# A minibinder against a WbqC family protein

## The starting design

The starting design is a 71-residue minibinder that lays a helix and a strand against a WbqC family protein from Cytophagales. All structures and binding outcomes here are computed predictions, and none comes from an assay.

Target sequence: MEKYHVGQLSQAIRIELHYLPSLTYFTALLPFDTVWLEAAEHYGKQSYRNRCYVLTANGIDRLTVPVLNGTHKQLIREVRIDDRQAWPDRHWRCLVTAYSKAPFFEYYADELELVFRKKWVFLIDLNLELLTLCLKWLGWQKTLLLTETFERQLSREVLDAHAQINARGNIQNGRFYHPVSYLQNFGNVFVPDLSILDLIFCQGNRASDVLKQSLIQ

Starting design: DEEEERRLRRLVRALEILLNYAERNGILPDLVRIAREKLRSGELNLEEIRDYFREFERDSGGRDIRIIIII

Folding the sequences together gives this model.
Amino acid sequence: MEKYHVGQLSQAIRIELHYLPSLTYFTALLPFDTVWLEAAEHYGKQSYRNRCYVLTANGIDRLTVPVLNGTHKQLIREVRIDDRQAWPDRHWRCLVTAYSKAPFFEYYADELELVFRKKWVFLIDLNLELLTLCLKWLGWQKTLLLTETFERQLSREVLDAHAQINARGNIQNGRFYHPVSYLQNFGNVFVPDLSILDLIFCQGNRASDVLKQSLIQ
Amino acid sequence: DEEEERRLRRLVRALEILLNYAERNGILPDLVRIAREKLRSGELNLEEIRDYFREFERDSGGRDIRIIIII
Repeated sequence: MEKYHVGQLSQAIRIELHYLPSLTYFTALLPFDTVWLEAAEHYGKQSYRNRCYVLTANGIDRLTVPVLNGTHKQLIREVRIDDRQAWPDRHWRCLVTAYSKAPFFEYYADELELVFRKKWVFLIDLNLELLTLCLKWLGWQKTLLLTETFERQLSREVLDAHAQINARGNIQNGRFYHPVSYLQNFGNVFVPDLSILDLIFCQGNRASDVLKQSLIQ
Repeated sequence: DEEEERRLRRLVRALEILLNYAERNGILPDLVRIAREKLRSGELNLEEIRDYFREFERDSGGRDIRIIIII
């Protein structure tokens, strides 16, 4: 599918919600004023919809939001978080352990902790709140439009990125993202394409500039 | 003000996408028609566009539409 548009025609991108999305996800969003969030897709287990990747002292770690009935066919907007597991405390402790010494963690920690303290019933509501928070931290002025009917025909002003960003390290990510290194909290070899939190905690207000440099085209 | 003009252009684009979606799905057809007429005339300001967004959120039949304006 062609991603290029004649002139400067693309005004919006259609994409699904991810949990604490990757740098690829945010570079894909960067050029667009409007993000059309797809809530009528089917849930895909073992995906960015409920998992993200962070850098710890022991290497890359994965945070997974547990969901109810994850093996069943269901719409993403119907997916309920499994609140019988103490996942918010586990995720928050992992982030504190991994990032408490990162240069900018303290500026974001209180707001992020409050999100993990809320009771979340639906996965999309969690992901939407976290996306909104990350966009605010990046200083990006976007409009998010969330609708509940899957549109099969998109006008040419809308780039369709639905299901295009599927896994860390996938060659297809290079359609959106060119890695630009930045100092990370652990290691001496740059680990690309982690959760946006890695970039925000390590670079603070410079995170937006790193993403701009990472933009393809 | 350049920033206010950019915000207006951004919200107009989002409104156009919303109106196309609403029309295709039969949501609030009278409101869609009125909003399109205002858009075509160039008479919309930021406050009026935000009012349309609120109308669509309120009257769309529950949870069908959410619009979040970042900053």

The binder's strand runs antiparallel to a target strand, with R66, I68 and I70 making backbone hydrogen bonds to target L146, L144 and K142. Their side chains reach a target helix bearing D125, L128, T132 and L135. Alongside, the binder's first helix stretches from target Q141 and D33, past W36, to T149 and E151.

Each mutant is compared with the parent sequence, meaning the best design up to that point.

## The strand and the helix beside it

The predicted affinity conferred by R13→D + I70→V exceeds that of the parent sequence. Near the strand's end, V70 keeps the backbone bond to target K142 and the contact with L135, while trading packing on T132 and K142 for L144. In the helix, R13 touches target Q11 and forms a salt bridge with D33, whereas D13 puts like charges together. That looks unfavorable, so the contacts do not readily explain the gain. Both edits carry forward.

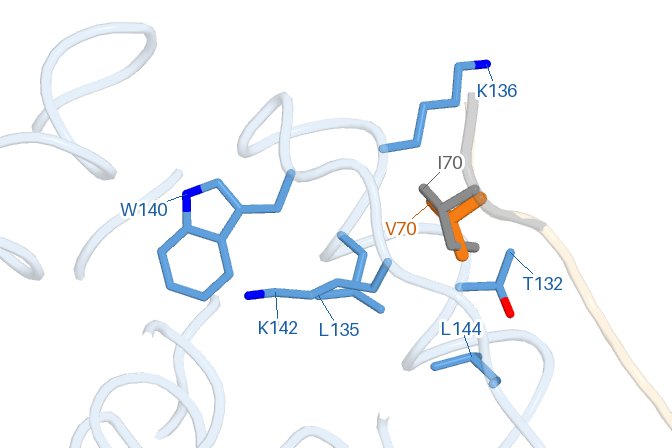
I70→V near target T132, L135, K142 and L144, with the old side chain gray, the new one orange and target residues blue. Each close-up shows one of several predicted models, with close polar atoms joined by dashes; the text goes by what most predictions agree on, which may be fewer bonds.

If we introduce L39→F + I67→K, the prediction is much looser binding, with no reliable placement on the target. L39, in the second helix, has no lasting target contact, while I67 rests on target L145. Lysine may suit that hydrophobic neighbor poorly, though the bulkier F39 could also disturb the binder's fold. The parent sequence stays.

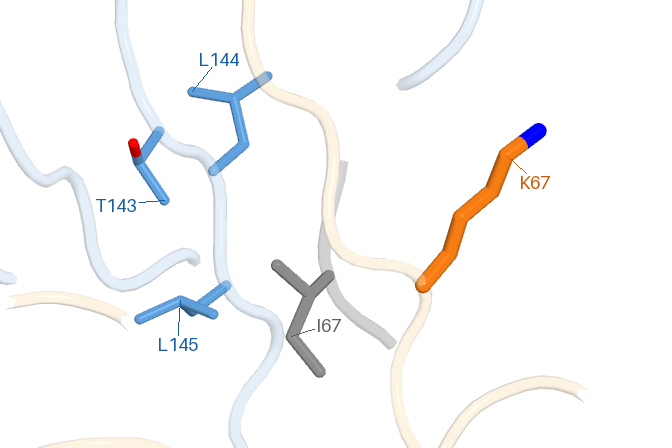
I67→K beside target T143, L144 and L145.

Once R24→Y + R66→V is introduced, the design is predicted to become a far weaker binder, lacking a dependable pose. In the parent sequence, helix residue R24 forms a salt bridge with target E151, and strand residue R66 forms one with D125. Neither replacement is charged, so losing these pairings is a plausible cause. We keep neither edit.

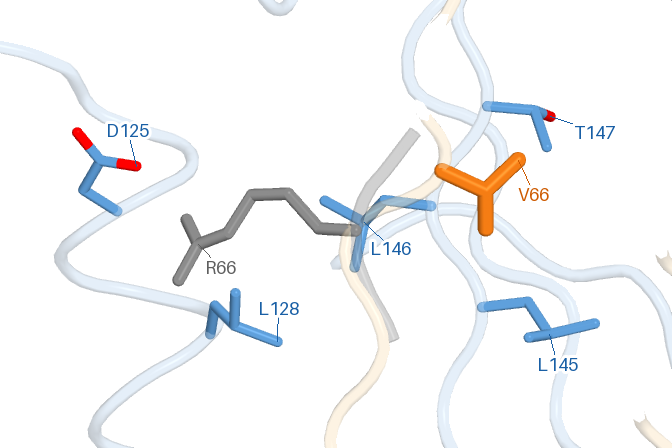
R66→V, overlaid on the parent's pose, near target D125, L128 and L146.

D13→N + I67→S is a large predicted loss for binding, and the complex becomes uncertain. Asparagine should relieve the charge clash with target D33, which makes the strand edit the likelier suspect. Serine offers target L145 little hydrophobic surface and favors a strand less than isoleucine does. The pair is dropped.

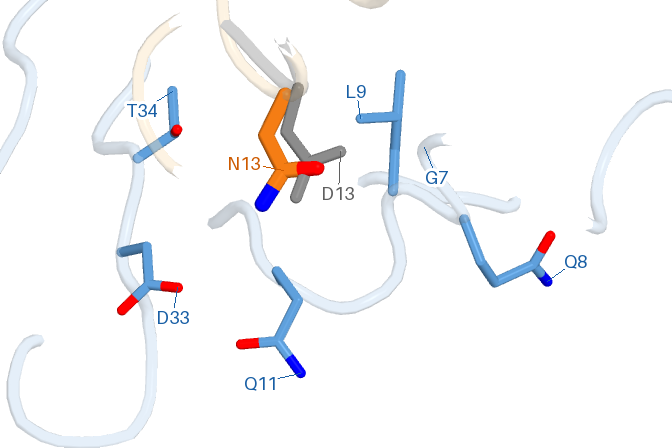
D13→N near target Q11, D33 and T34.

The affinity expected from Y21→L + I68→M trails that of the parent sequence by far, and no convincing pose emerges. Y21 lies against target W36, T147 and E151 and hydrogen-bonds to T149 and the E148 backbone. Leucine has neither its ring nor its hydroxyl. In the strand, flexible methionine replaces a β-branched residue seated on target L128 and L144. Either edit could be responsible, and both are discarded.

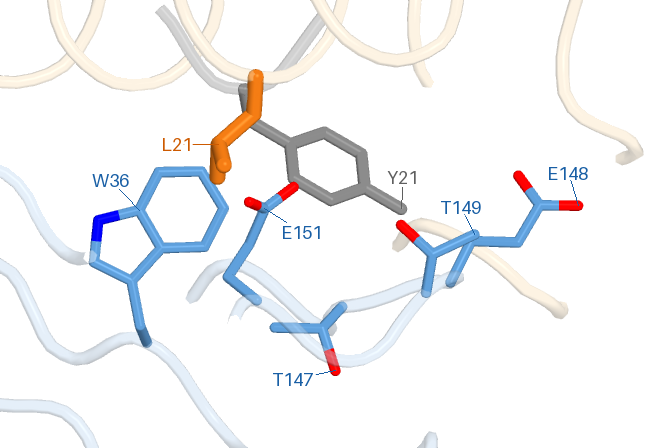
Y21→L among target W36, T147, T149 and E151.

## The helix face and its neighbors

If we introduce R10→K + I17→F, we see tighter predicted binding. I17 touches target T34 and W36, and F17 extends that reach to A12, L145 and V158, suggesting that this largely hydrophobic patch has room for a ring. K10 gives up arginine's contacts with target Q141 but forms a salt bridge with D33. Elsewhere, binder R7 now meets Q141, and Y21 loses its bonds to the target backbone. The credit cannot be divided, and this mutant becomes the parent sequence.

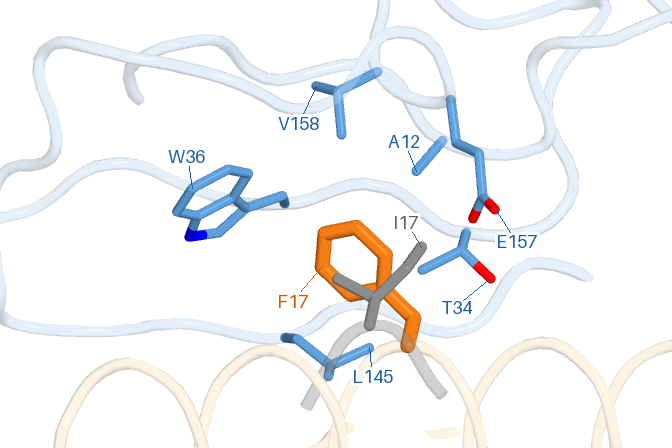
I17→F near target A12, T34, W36, L145 and V158.

Once K10→A + I68→K is introduced, the model predicts a much weaker binder and cannot place it with confidence. Alanine removes the helix's salt bridge to target D33. Lysine at 68 would bring a charge between target L128 and L144, where shedding its water is probably costly. Neither edit is retained.

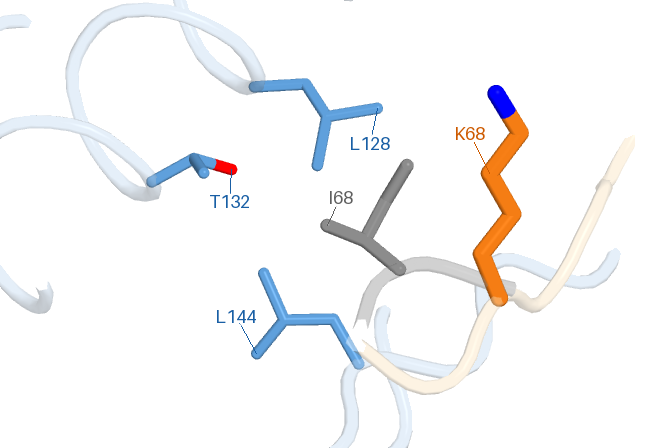
I68→K, overlaid on the parent's pose, with target L128, T132 and L144.

R7→E + R63→L is a heavy loss for modelled binding, leaving no trustworthy pose. R7 rests on target Q141, and R63, in the loop before the strand, only grazes E148. Such modest contacts hardly explain the result, although removing positive charge may matter near the target's acidic groups. The parent sequence stands.

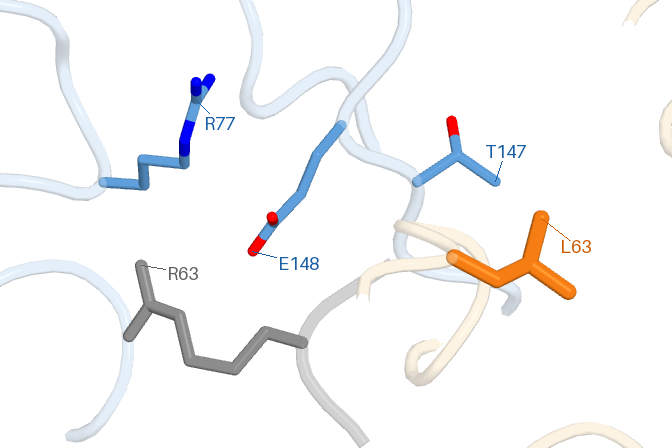
R63→L, overlaid on the parent's pose, near target R77, T147 and E148.

The computed affinity conferred by Y21→L + V70→E falls well below that of the parent sequence, with the binding mode unresolved. Leucine again removes the aromatic packing and the hydrogen bond to target T149. V70 now touches target L135, K136 and L144, and a carboxylate probably fits poorly against those leucines despite the nearby lysine. We set both edits aside.

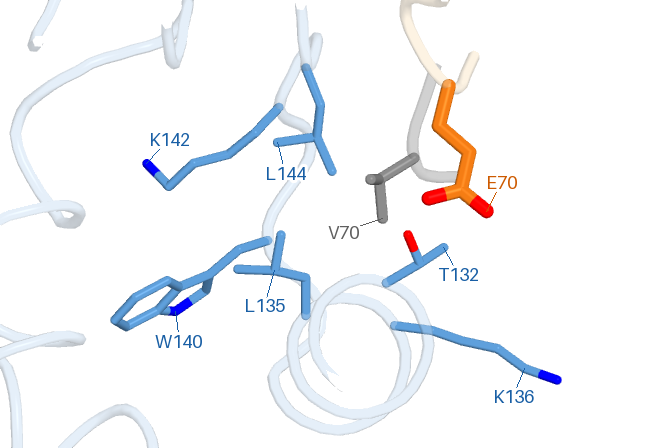
V70→E, overlaid on the parent's pose, near target L135, K136 and L144.

## The loop, the strand and the chain ends

If we introduce D64→R + I68→V, binding is expected to tighten. Loop residue D64 makes a backbone bond to target E148 but holds a like charge beside it. R64 keeps the bond, removes the repulsion and lies against E148. V68 preserves the strand pairing and the packing on target L128 and L144, and adds T132. Either edit could help, even though binder Y21 stops packing against T149. Both enter the parent sequence.

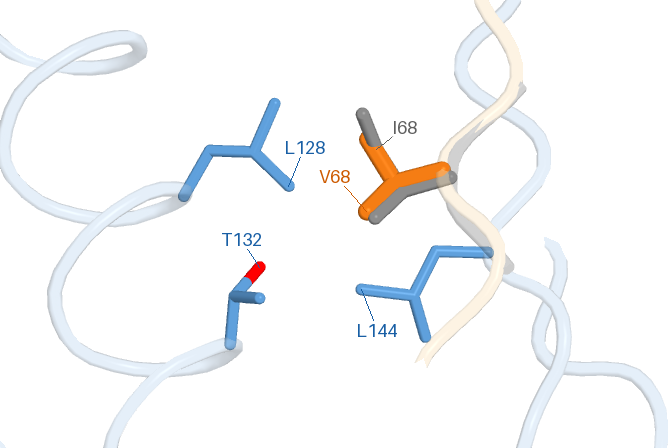
I68→V against target L128, T132 and L144.

Once R66→Q + I67→M is introduced, the design becomes a far weaker binder in the prediction, without a settled pose. Glutamine is long and polar but cannot form a salt bridge with target D125. Methionine remains hydrophobic beside target L145 but lacks the β-branching that favors a strand. Either difference may matter, and the mutant is dropped.

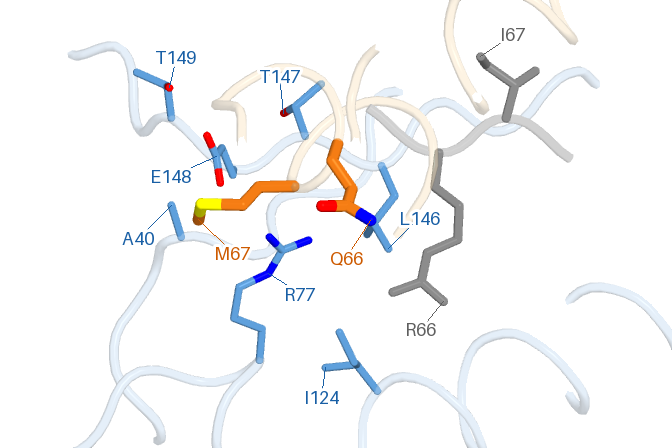
R66→Q + I67→M, overlaid on the parent's pose, near target L146, T147 and E148.

R9→M + K10→Y is a predicted loss for binding. Helix position 9 has no lasting target contact with either side chain. K10 touches target D33, and Y10 spreads further onto Q141, K142 and T143. However, binder R7, L18 and V70 lose contact with target Q141, L145 and K136, respectively. The ring may shift its neighbors, or the positive charges may be missed. We keep the parent sequence.

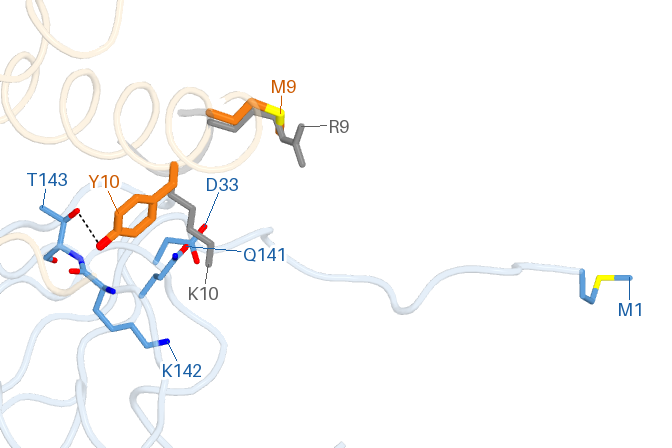
R9→M + K10→Y near target D33, Q141, K142 and T143.

The modelled affinity conferred by I67→V + I71→E surpasses that of the parent sequence. V67 still rests on target L145, and the terminal residue still only brushes Q141, so local contacts do not explain the gain. The helix seems to resettle: K10 hydrogen-bonds to target Q141, Y21 reaches L154 and R24 lies against E151, while F17 leaves A12 and T34, and L18 eases off L145. Both edits carry forward.

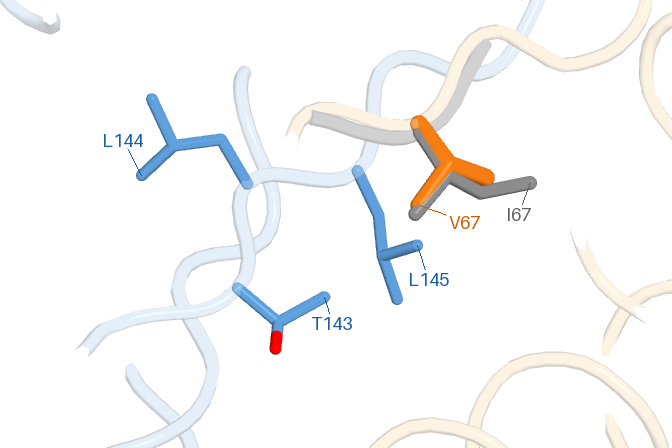
I67→V beside target T143, L144 and L145.

## Both sides of the strand pairing

If we introduce L18→V + R66→S, we see much looser computed binding. In the helix, V18 touches target L145 more fully than leucine does. S66 keeps its backbone bond and packing with target L146, but loses the D125 salt bridge and the L128 contact. Every replacement of R66 has come with a large predicted loss, which points to the arginine, although none is tested alone. The parent sequence is unchanged.

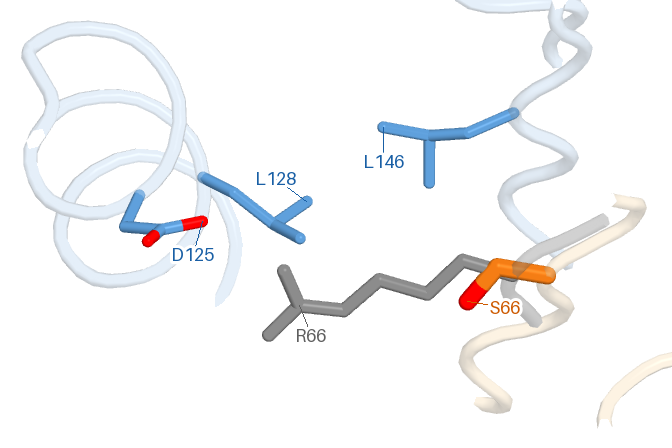
R66→S near target D125, L128 and L146.

Once V68→F + V70→I is introduced, the design is predicted to be a weaker binder. Both larger side chains keep the strand's backbone bonds. F68 stays on target L128 and L144 but loses T132, while I70 adds packing on K142. Binder Y21 loses target L154 and its bond to the T149 backbone, so extra bulk on the strand may shift the helix. The valines stay.

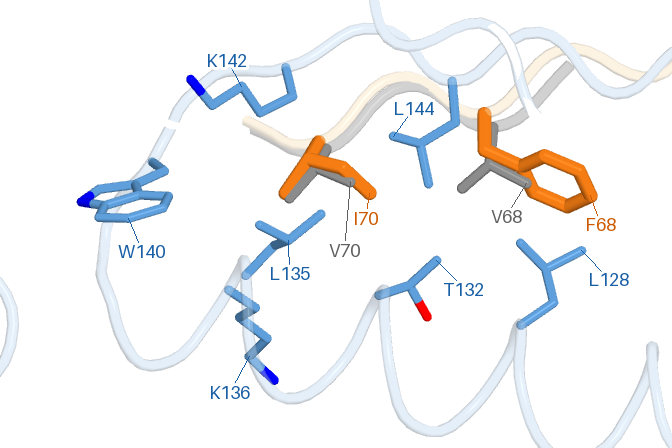
V68→F + V70→I near target L128, T132, L135 and L144.

R63→K + I65→F is a loss for predicted binding. By now R63 lies against target E148 and forms a salt bridge with it, whereas K63 makes only glancing contact. At the start of the strand, F65 exchanges a faint touch on target L146 for packing on T147, and binder N25 loses its bond to T149. Arginine's broader charged group may engage E148 better than lysine's. Neither edit is kept.

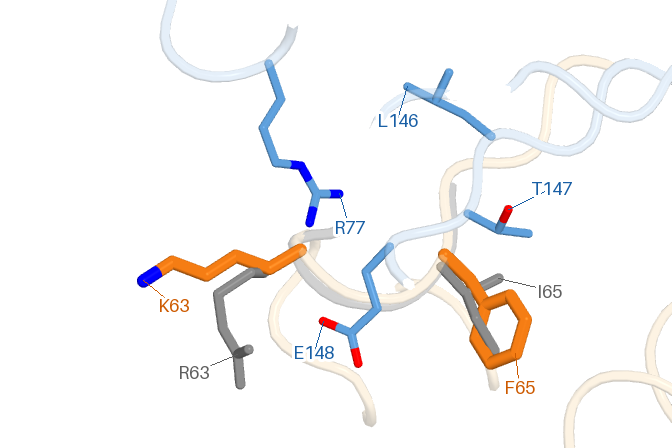
R63→K + I65→F near target L146, T147 and E148.

The predicted affinity conferred by Y21→S + E71→Q trails that of the parent sequence by a wide margin. Y21 lies on target T147, E151 and L154 and hydrogen-bonds to T149. S21 touches W36 and bonds to E151, but is too short to cover the same surface. Position 71 only skims target Q141 either way, so the missing tyrosine is the likelier cause. The mutant is discarded.

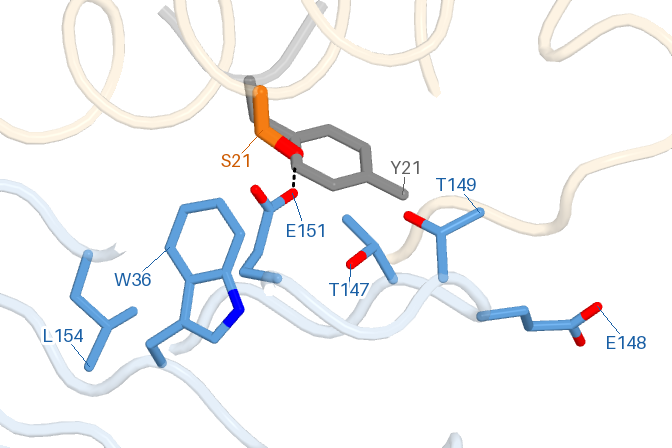
Y21→S among target W36, T149, E151 and L154.

## The complete interface

The best design carries R10→K + R13→D + I17→F + D64→R + I67→V + I68→V + I70→V + I71→E. It is predicted to bind far better than the starting design, with a confidently modelled interface.

Final design: DEEEERRLRKLVDALEFLLNYAERNGILPDLVRIAREKLRSGELNLEEIRDYFREFERDSGGRRIRVVIVE

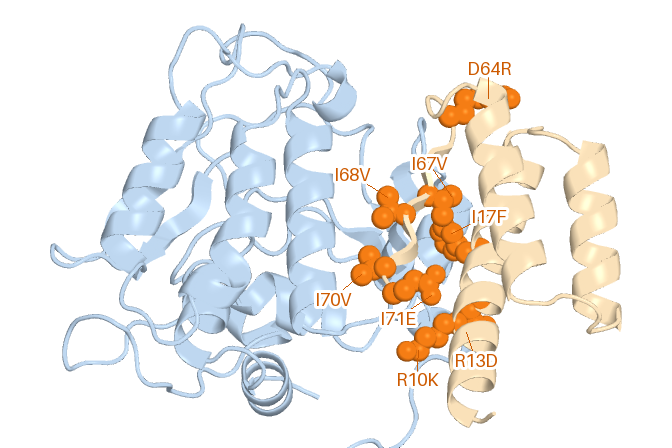
The final complex, with the target pale blue, the binder pale orange and side chains that differ from the start as orange spheres.

## What this target wants

Because the edits come in pairs, preferences at single positions are inferences. The predictions favor a binder strand paired with target K142 through L146 and lined with compact, β-branched hydrophobic residues. Valine suits position 67 on target L145, and positions 68 and 70 against L128, T132, L135 and L144. They also favor arginine at 66 for target D125, and at 63 and 64 beside E148.

On the helix, the predictions favor phenylalanine at 17 over target W36, L145 and V158, and tyrosine at 21 to combine packing with hydrogen bonds to T149. Lysine at 10, near target D33 and Q141, and arginine at 24, paired with E151, flank these rings. Binder D13 is retained despite its like charge near D33, and no mutant shows that it helps by itself.

The predictions argue against charged, polar or unbranched side chains at 67, 68 and 70, a bulky ring at 68, replacing Y21 with leucine or serine, and giving up the arginines that face the target's acidic residues.